User: The target is a ClpX-type ZB domain-containing protein from Planctomycetota: MMHRSGIDDNNVQPEDILCDFCGNTAWANDVPCVEGHQGSIICGNCLSVAYCELVLAKEGEPTEEKCRMCLENREEPVWNGAIEPIASICRRCTKQSSAVLNKSKQWDWSKPTA

The starting antibody Fv is: VH: QVQLQESGPGLVAPSQSLSITCTVSGFSLKSYGDNWVRQPPGKGLEWLGMIDYDGDTSYNSALKSRLSISKDNSKSQVFLKMNSLHTDDTARYYCAREYPKRLAYWGQGTTVTVSS VL: DIVLTQSPASLSASVGETVTITCRASGNTFLLVAWYQQKQGKSPQLLVYYALFLGDGVPSRFSGSGSGTQYSLKINSLQPDDFGSYYCQHRSKSLLTFGGGTKLEIK

Predicted structure:
């Protein structure tokens, strides 16, 4: 789980919790997001990009890192996030997280289409 | 921390070949590519081609028959060769390194003039 | 190959104004669009990547938006240092294409 730089780790507020893939504020601003294993978070914008690249375009990057959301290595292309440290998301978690957000009534987020 | 520096011939005659070297320092991650981009005086940016970490190349389709990109990882150098030069090839030539899906690091460029 | 058409080709604006530059693609680019600023005599500098994310050190008054074939760069509260040329760019696995550019001049 990522926090804003310069906060007190013993007094983390919801607005200090960040997307693991882009570093933007996730939870507190009512931003579409999905939680994975060990408190990992992908926001709706990152998920849209990952879905476009991995699912629609059927591309992606090779990696030796585990998927941040499921903690598994599937030896398949991943989408890499925008900031250091680089977080990777696999195609399966991209599809599953997109299905979760697409069905959510909390946010007006839609799965990208071709 | 990533730095790129182009080195080229300055002036080249038409019909000859152009060779430019890009020296790269800093980190290099898998799957990231080194790209060549040119800009004729007063005009926009034109992508020429790239070479990825594995050595696979891709080229601008309009220029592919005249271009060759290669590298020497031991010297941290990337090379551009362009054959059969025209005066229209006069431009500032840049190398740029990708850092996930964007040209995040640019050299200062080197001017090449193609003239008799 | 994807063709990118920027509009306007040139734009005059005053300090403090808000401007929007557009980039239209000949086909779906799947958010693989970046924006660059080039000041006179300088190398291009990254502003936006994946259509939506700011590059390192880029002020928050810059923003990118869009999807499919239509993308925009918005600059709020123009500063004197923002005048120059702006380029959109698409990146597929094997090909990279720039738009024709937009020159932003002080009014």
């Amino acid at each position: 789980m990522m926090h804003r730089s310069g906060i007190d780790d013993n007094n983390v507020q919801p607005e200090d919790i960040l997307c693991d893939f882009c570093g933007n504020t996730a939870w507190a601003n009512d931003v579409p997001c999905v939680e994975g294993h060990q408190g990992s978070i992908i926001c709706g914008n990152c998920l849209s990009v990952a879905y476009c690249e991995l699912v629609l375009a059927k591309e992606g990057e090779p990696t030796e890192e585990k998927c941040r959301m499921c903690l598994e290595n599937r030896e398949e292309p991943v989408w890499n996030g925008a900031i250091e440290p680089i977080a990777s998301i696999c195609r399966r978690c991209t599809k599953q997280s997109s299905a979760v957000l697409n069905k959510s009534k909390q946010w007006d987020w839609s799965k990208p289409t071709a | 921390q990533v730095q790129l520096q182009e080195s080229g011939p300055g002036l080249v005659a038409p019909s000859q070949s152009l060779s430019i070297t890009c020296t790269v320092s800093g980190f290099s991650l898998k799957s990231y590519g080194d790209n060549w981009v040119r800009q004729p005086p007063g005009k926009g940016l034109e992508w020429l081609g790239m070479i990825d970490y594995d050595g696979d190349t891709s080229y601008n389709s309009a220029l592919k028959s005249r271009l060759s990109i290669s590298k020497d990882n031991s010297k941290s150098q990337v090379f551009l060769k362009m054959n059969s030069l025209h005066t229209d090839d006069t431009a500032r030539y840049y190398c740029a390194r990708e850092y996930p899906k964007r040209l995040a690091y640019w050299g200062q460029g080197t001017t090449v003039t193609v003239s008799s | 190959d994807i063709v990118l058409t920027q509009s306007p080709a040139s734009l005059s604006a005053s300090v403090g104004e808000t401007v929007t530059i557009t980039c239209r693609a000949s086909g779906n680019t799947f958010l693989l669009v970046a924006w660059y600023q080039q000041k006179q005599g300088k190398s291009p500098q990254l502003l936006v990547y994946y259509a939506l994310f700011l590059g390192d050190g880029v002020p928050s008054r810059f923003s990118g938006s869009g999807s499919g074939t239509q993308y925009s760069l918005k600059i709020n509260s123009l500063q004197p240092d923002d005048f120059g040329s702006y380029y959109c760019q698409h990146r597929s696995k094997s090909l990279l294409t720039f738009g024709g550019g937009t020159k932003l001049e002080i009014k």

Where is the site?

Model: It spans a helical stretch from Asn45 to Ala57 and loop residues including Cys22, Glu59, Glu61, Trp79, Ala82 and Thr113. Numbering is sequential along each chain. Antibody residues are marked heavy or light, and all others are the target's. The structures and effects here are all model predictions, untested by experiment. Each mutant is compared with its parent, the best design so far.

User: The starting Fv has no reliable placement, so no contacts can be assigned. Does heavy K101Y/light K93E, in CDR-H3 and CDR-L3, confer improved recognition?

Model: No, predicted recognition worsens. Two positive charges go and a negative one arrives, but the mutant is also unplaced, so contacts offer no explanation.

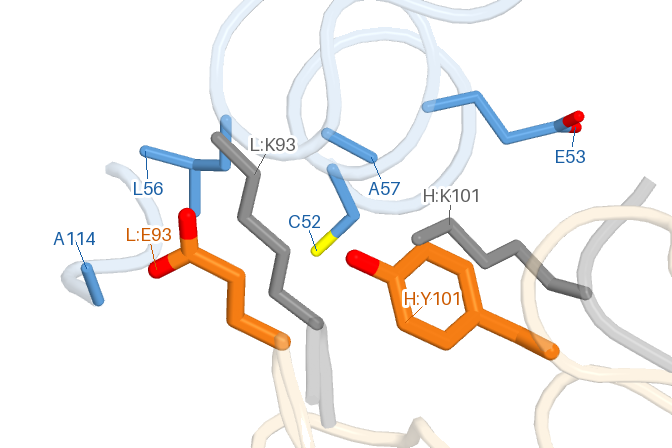
Heavy K101Y/light K93E near target Cys52, Glu53 and Leu56, with the old binder laid onto the new pose (old side chains gray, new orange, target blue). Here and below, any dashes link polar atoms that lie close in one sampled model; the text goes by what most predictions agree on, which may be fewer bonds.

User: Label heavy K30T/K101Y, replacing lysines without assigned contacts in CDR-H1 and CDR-H3, as gain, loss or neutral.

Model: A predicted loss, again without a dependable pose. Both mutants share heavy K101Y, but neither isolates it.

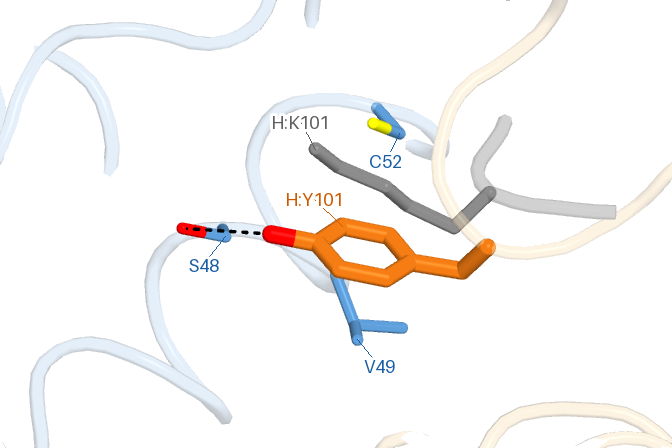
Heavy K101Y near target Ser48, Val49 and Cys52, with the old binder laid onto the new pose.

User: Light Leu52, in CDR-L2, has no known partner either. Would you expect light L52F to help engage the target?

Model: Yes, it should help, and this becomes the parent. The Fv now has a credible pose, with light Phe52 against Asn45. The broad ring probably gives it a better surface to rest on the helix.

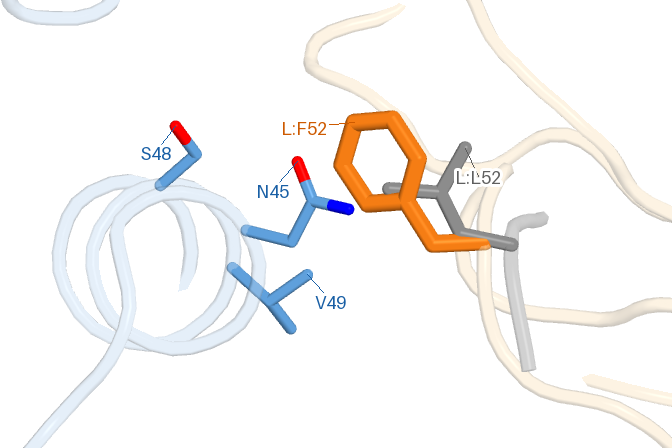
Light L52F with target Asn45, Ser48 and Val49.

User: Light Leu31, in CDR-L1, sits against Ser48, Val49 and Cys52. How does light L31N look for binding?

Model: Poor; predicted binding deteriorates sharply and the pose becomes uncertain. Asparagine is about leucine's size, but its polar amide likely finds too little on this mostly nonpolar patch to replace water.

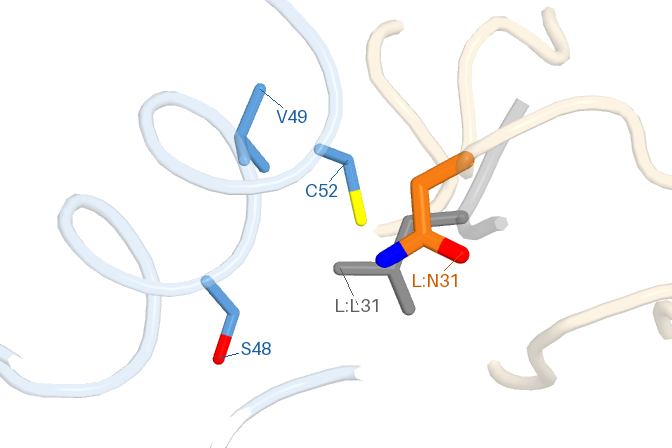
Light L31N with target Ser48, Val49 and Cys52.

User: Neighbouring light Leu32 makes no lasting contact. Comment on whether light L32R favours or disfavours binding.

Model: It strongly favours predicted binding and is carried forward. Light Arg32 forms a salt bridge with Glu59. As the pose shifts, heavy Lys101 pairs with Glu61, heavy Pro100 meets Ala82 and light Phe53 reaches Cys22. A long, positive side chain seems well suited to this acidic edge.

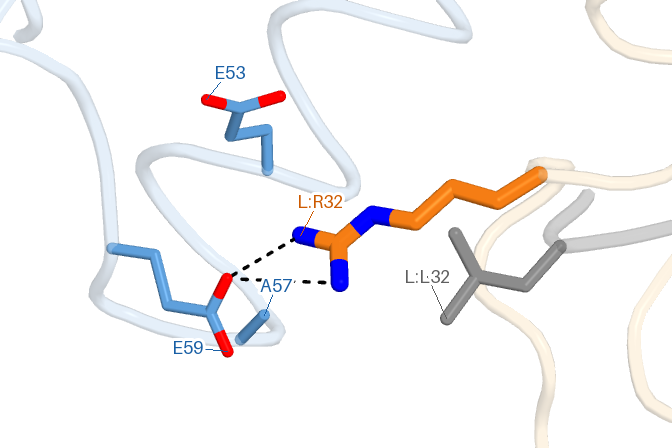
Light L32R with target Glu53, Ala57 and Glu59.

User: Light Phe53, in CDR-L2, lies against Cys22, Asn45 and Cys46. Does light F53Y improve recognition?

Model: No, recognition worsens in the model. The tyrosine contacts Cys46, Val49, Trp79 and Ala82 instead. Light Arg32 and light Tyr50 gain polar links to Glu53, but heavy Lys101 loses Glu61 and heavy Pro100 leaves Ala82. The added hydroxyl may fit awkwardly in these nonpolar surroundings.

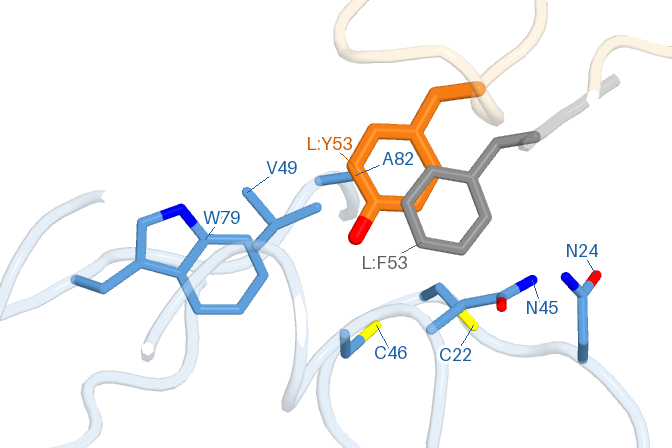
Light F53Y with target Cys22, Asn45, Cys46, Val49, Trp79 and Ala82.

User: Light Leu31 still covers Ser48, Val49 and Cys52. Is light L31K a gain, a loss or neutral?

Model: A large predicted loss, leaving no trustworthy pose. Charge that helps one position along would probably be buried here without a partner.

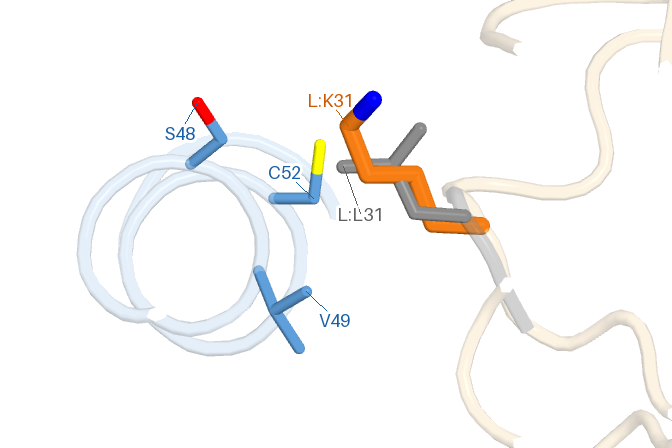
Light L31K with target Ser48, Val49 and Cys52.

User: Light Phe30, in CDR-L1, touches Cys52, Leu56 and Ala57. Would you expect light F30V to help?

Model: No, it should hinder engagement severely. Valine retains only Cys52, and the pose moves, with heavy Lys101 switching from Glu61 to Glu59. Valine is likely too short to cover Leu56.

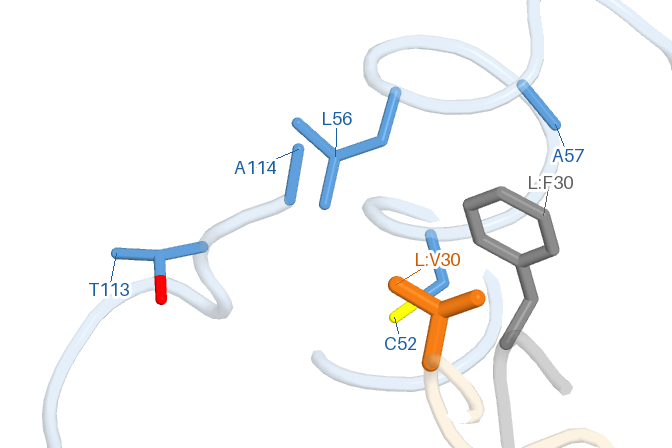
Light F30V with target Cys52, Leu56 and Ala57.

User: Heavy Pro100, in CDR-H3, rests on Ala82 and Ile86. How does heavy P100S look?

Model: Unremarkable, with predicted binding about unchanged, so the parent stays. The serine hydrogen-bonds to Glu61 in a shifted pose, while heavy Lys101 moves to Glu59. A polar contact apparently replaces the nonpolar ones at little cost.

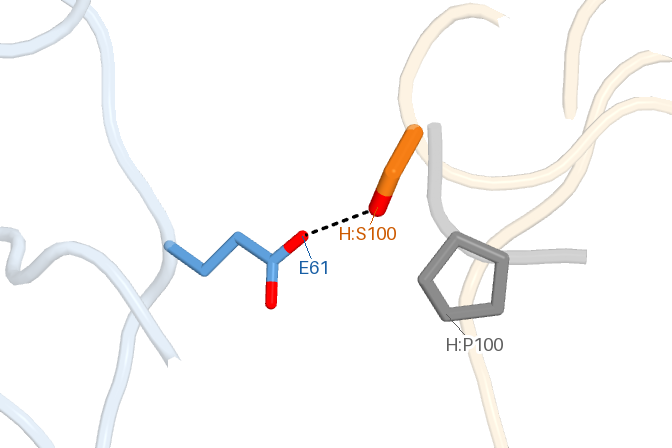
Heavy P100S near target Glu61, with the old binder laid onto the new pose.

User: Light Arg32 pairs with Glu59. Does light R32P favour or disfavour binding?

Model: It heavily disfavours predicted binding, and the Fv can no longer be placed reliably. Proline removes the charge and restricts the backbone, which may also disturb light Phe30 and light Leu31.

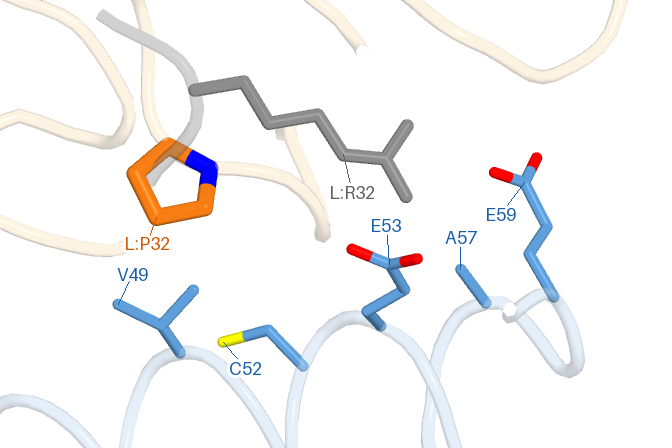
Light R32P with target Glu53, Ala57 and Glu59.

User: Does light L31I, swapping the leucine on Ser48, Val49 and Cys52 for its isomer, improve recognition?

Model: No, predicted recognition worsens greatly. Isoleucine touches the same residues, so its own contacts don't explain the drop. Light Phe30 loses Ala57, and heavy Pro100 and light Tyr49 lose Ala82; perhaps branching next to the backbone changes how the loop seats.

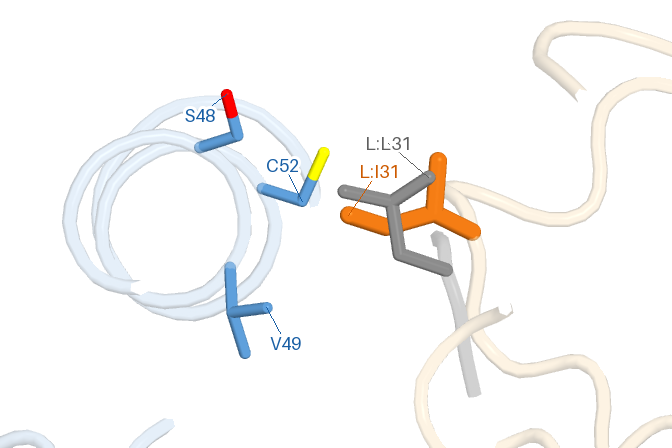
Light L31I with target Ser48, Val49 and Cys52.

User: Label light R32K, which replaces the arginine bridging to Glu59, as gain, loss or neutral.

Model: Neutral in the prediction, and arginine stays. Lysine makes the same salt bridge, suggesting that charge and reach matter more than the particular end group.

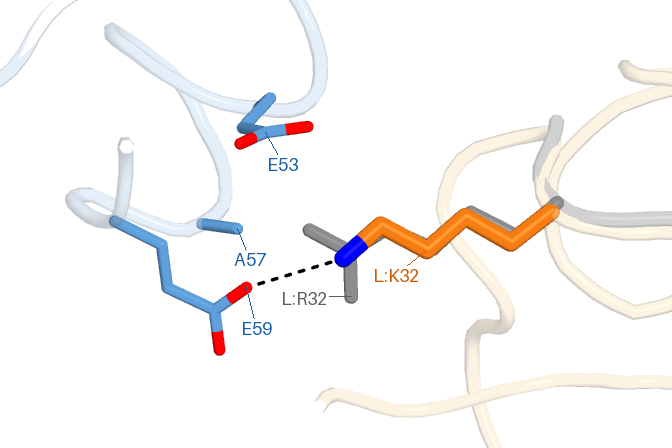
Light R32K with target Glu53, Ala57 and Glu59.

User: Would you expect light F53T to help, given the ring's contacts with Cys22, Asn45 and Cys46?

Model: No, it should hinder engagement badly. Threonine only grazes Cys22 and Asn24, and light Tyr50 loses a hydrogen bond to Trp79. A small polar side chain probably leaves the ring's space unfilled.

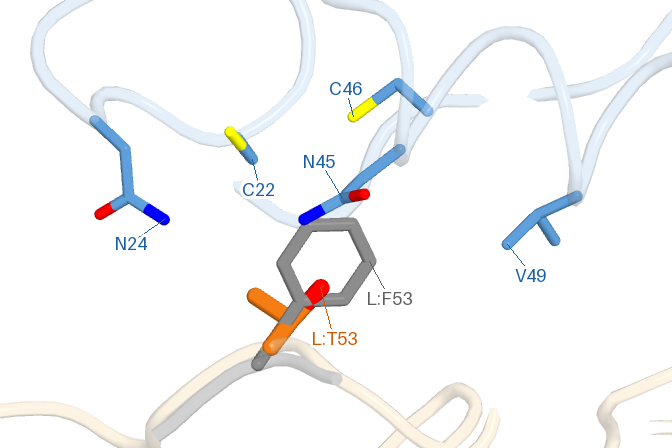
Light F53T with target Cys22, Asn24, Asn45 and Cys46.

User: How does light L31F/F53Y look? The old residues touch Ser48, Val49 and Cys52, and Cys22, Asn45 and Cys46, respectively.

Model: Unremarkable; computed binding matches the parent, which is kept. In a shifted pose, light Phe31 holds leucine's partners and light Tyr53 meets Cys22, Cys46, Trp79 and Ala82. Since light F53Y alone is a predicted loss, light Phe31 seems to compensate, at least in this combination.

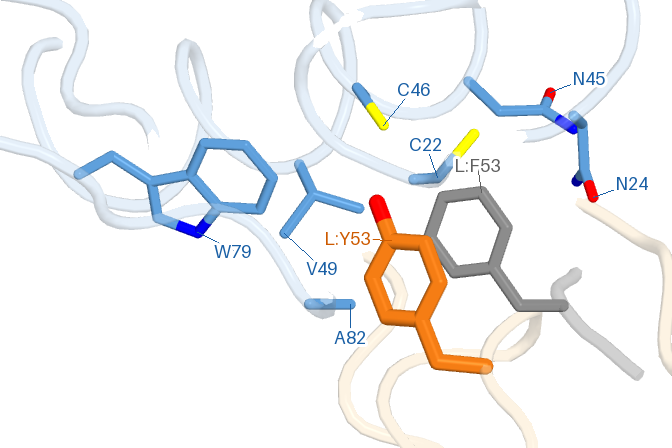
Light F53Y with target Cys22, Cys46, Trp79 and Ala82.

User: Heavy Lys101 pairs with Glu61, and light Phe30 touches Cys52, Leu56 and Ala57. Comment on heavy K101R/light F30L.

Model: It favours predicted binding and becomes the parent. The pose shifts so that heavy Arg101 bridges to Glu53 and Glu59, while light Leu30 keeps Cys52 and, unlike valine, Leu56. Light Arg32 adds Glu53, and light Asn28 hydrogen-bonds to the Thr113 backbone. Arginine's broad charged tip plausibly suits the paired glutamates, but neither substitution can be credited alone.

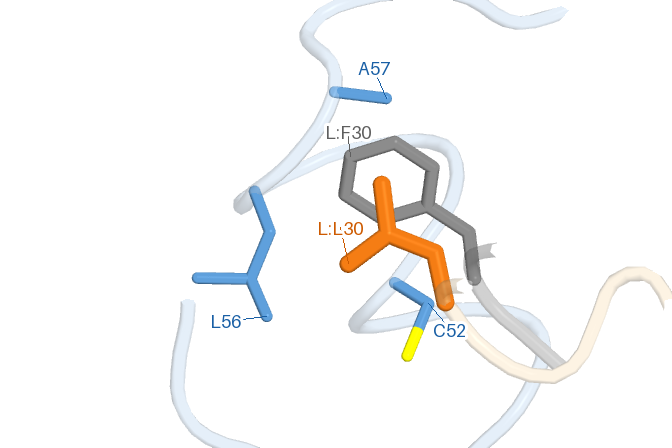
Light F30L with target Cys52, Leu56 and Ala57.

User: With heavy Arg101 bridging Glu53 and Glu59, does heavy R101E improve recognition?

Model: No, predicted recognition worsens. The salt bridges give way to a negative charge beside Glu53, likely repelling it, and light Phe53 slips off Cys22. This supports a positive charge here without showing that arginine beats lysine.

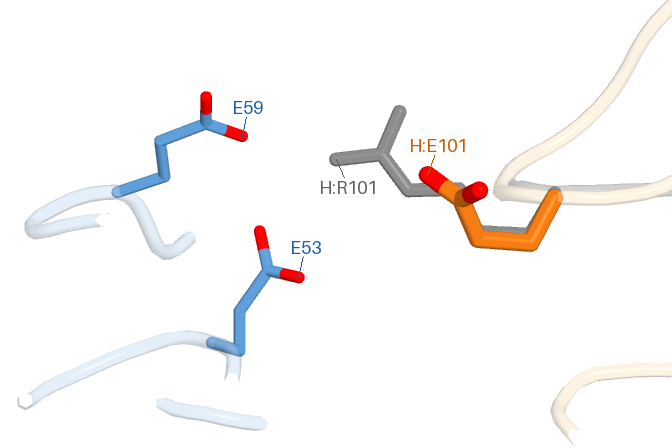
Heavy R101E with target Glu53 and Glu59.

User: Heavy Pro100 now just brushes Glu61. Is heavy P100R a gain, a loss or neutral?

Model: Neutral by prediction, so proline remains. The arginine hydrogen-bonds to the backbone of Asn80 and Gly81. As with serine, new bonds bring no clear benefit, suggesting a peripheral position.

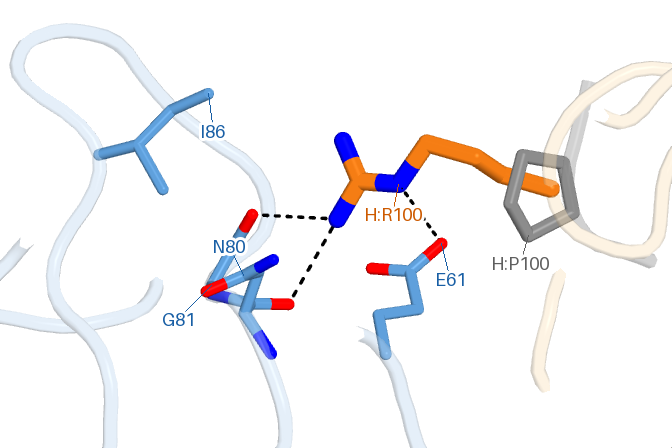
Heavy P100R with target Glu61, Asn80 and Gly81.

User: Light Arg32 pairs with Glu53 and Glu59, and light Phe53 contacts Cys22, Cys46, Val49, Trp79 and Ala82. Would you expect light R32V/F53Y to help?

Model: No, it should hinder engagement. Valine finds no stable partner, tyrosine keeps the ring's contacts except Cys22, and heavy Arg101 loses Glu53. The missing charge and the added hydroxyl could both contribute.

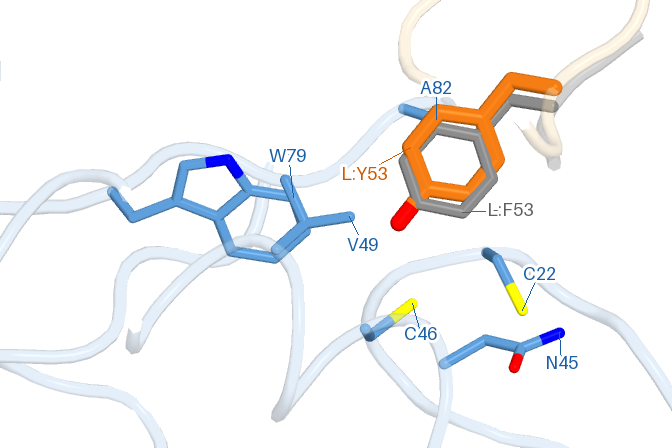
Light F53Y with target Cys22, Cys46, Val49, Trp79 and Ala82.

User: Which design is best overall?

Model: The one carrying heavy K101R and light F30L/L32R/L52F, which has a confident modelled interface and far better predicted binding than the start: VH: QVQLQESGPGLVAPSQSLSITCTVSGFSLKSYGDNWVRQPPGKGLEWLGMIDYDGDTSYNSALKSRLSISKDNSKSQVFLKMNSLHTDDTARYYCAREYPRRLAYWGQGTTVTVSS VL: DIVLTQSPASLSASVGETVTITCRASGNTLLRVAWYQQKQGKSPQLLVYYAFFLGDGVPSRFSGSGSGTQYSLKINSLQPDDFGSYYCQHRSKSLLTFGGGTKLEIK

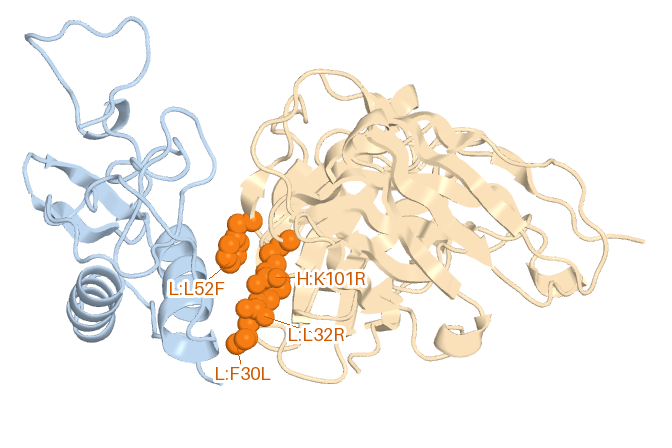
The final complex, with the target pale blue, the binder pale orange and side chains that differ from the start as orange spheres.

User: What does this target want from a binder?

Model: The predictions favour nonpolar cover for its helix and positive charge beside it, supplied mostly by the light chain. Light position 31, over Ser48, Val49 and Cys52, suits leucine, with phenylalanine tolerated alongside light Tyr53. Light position 30 needs enough reach for Cys52 and Leu56, as leucine or phenylalanine has. Phenylalanine is favoured at light 52, against Asn45 and Val49, and at light 53, among Cys22, Cys46, Val49, Trp79 and Ala82.

The acidic Glu53 and Glu59 call for arginine or lysine at light 32 and a positive side chain at heavy 101. Light Tyr50 and light Asn28 add hydrogen bonds to Glu53 and the Thr113 backbone, though neither is varied here, and heavy 100 appears permissive.

The predictions argue against asparagine, lysine or isoleucine at light 31, valine at light 30, threonine or tyrosine alone at light 53, giving up the charge at light 32, and glutamate at heavy 101.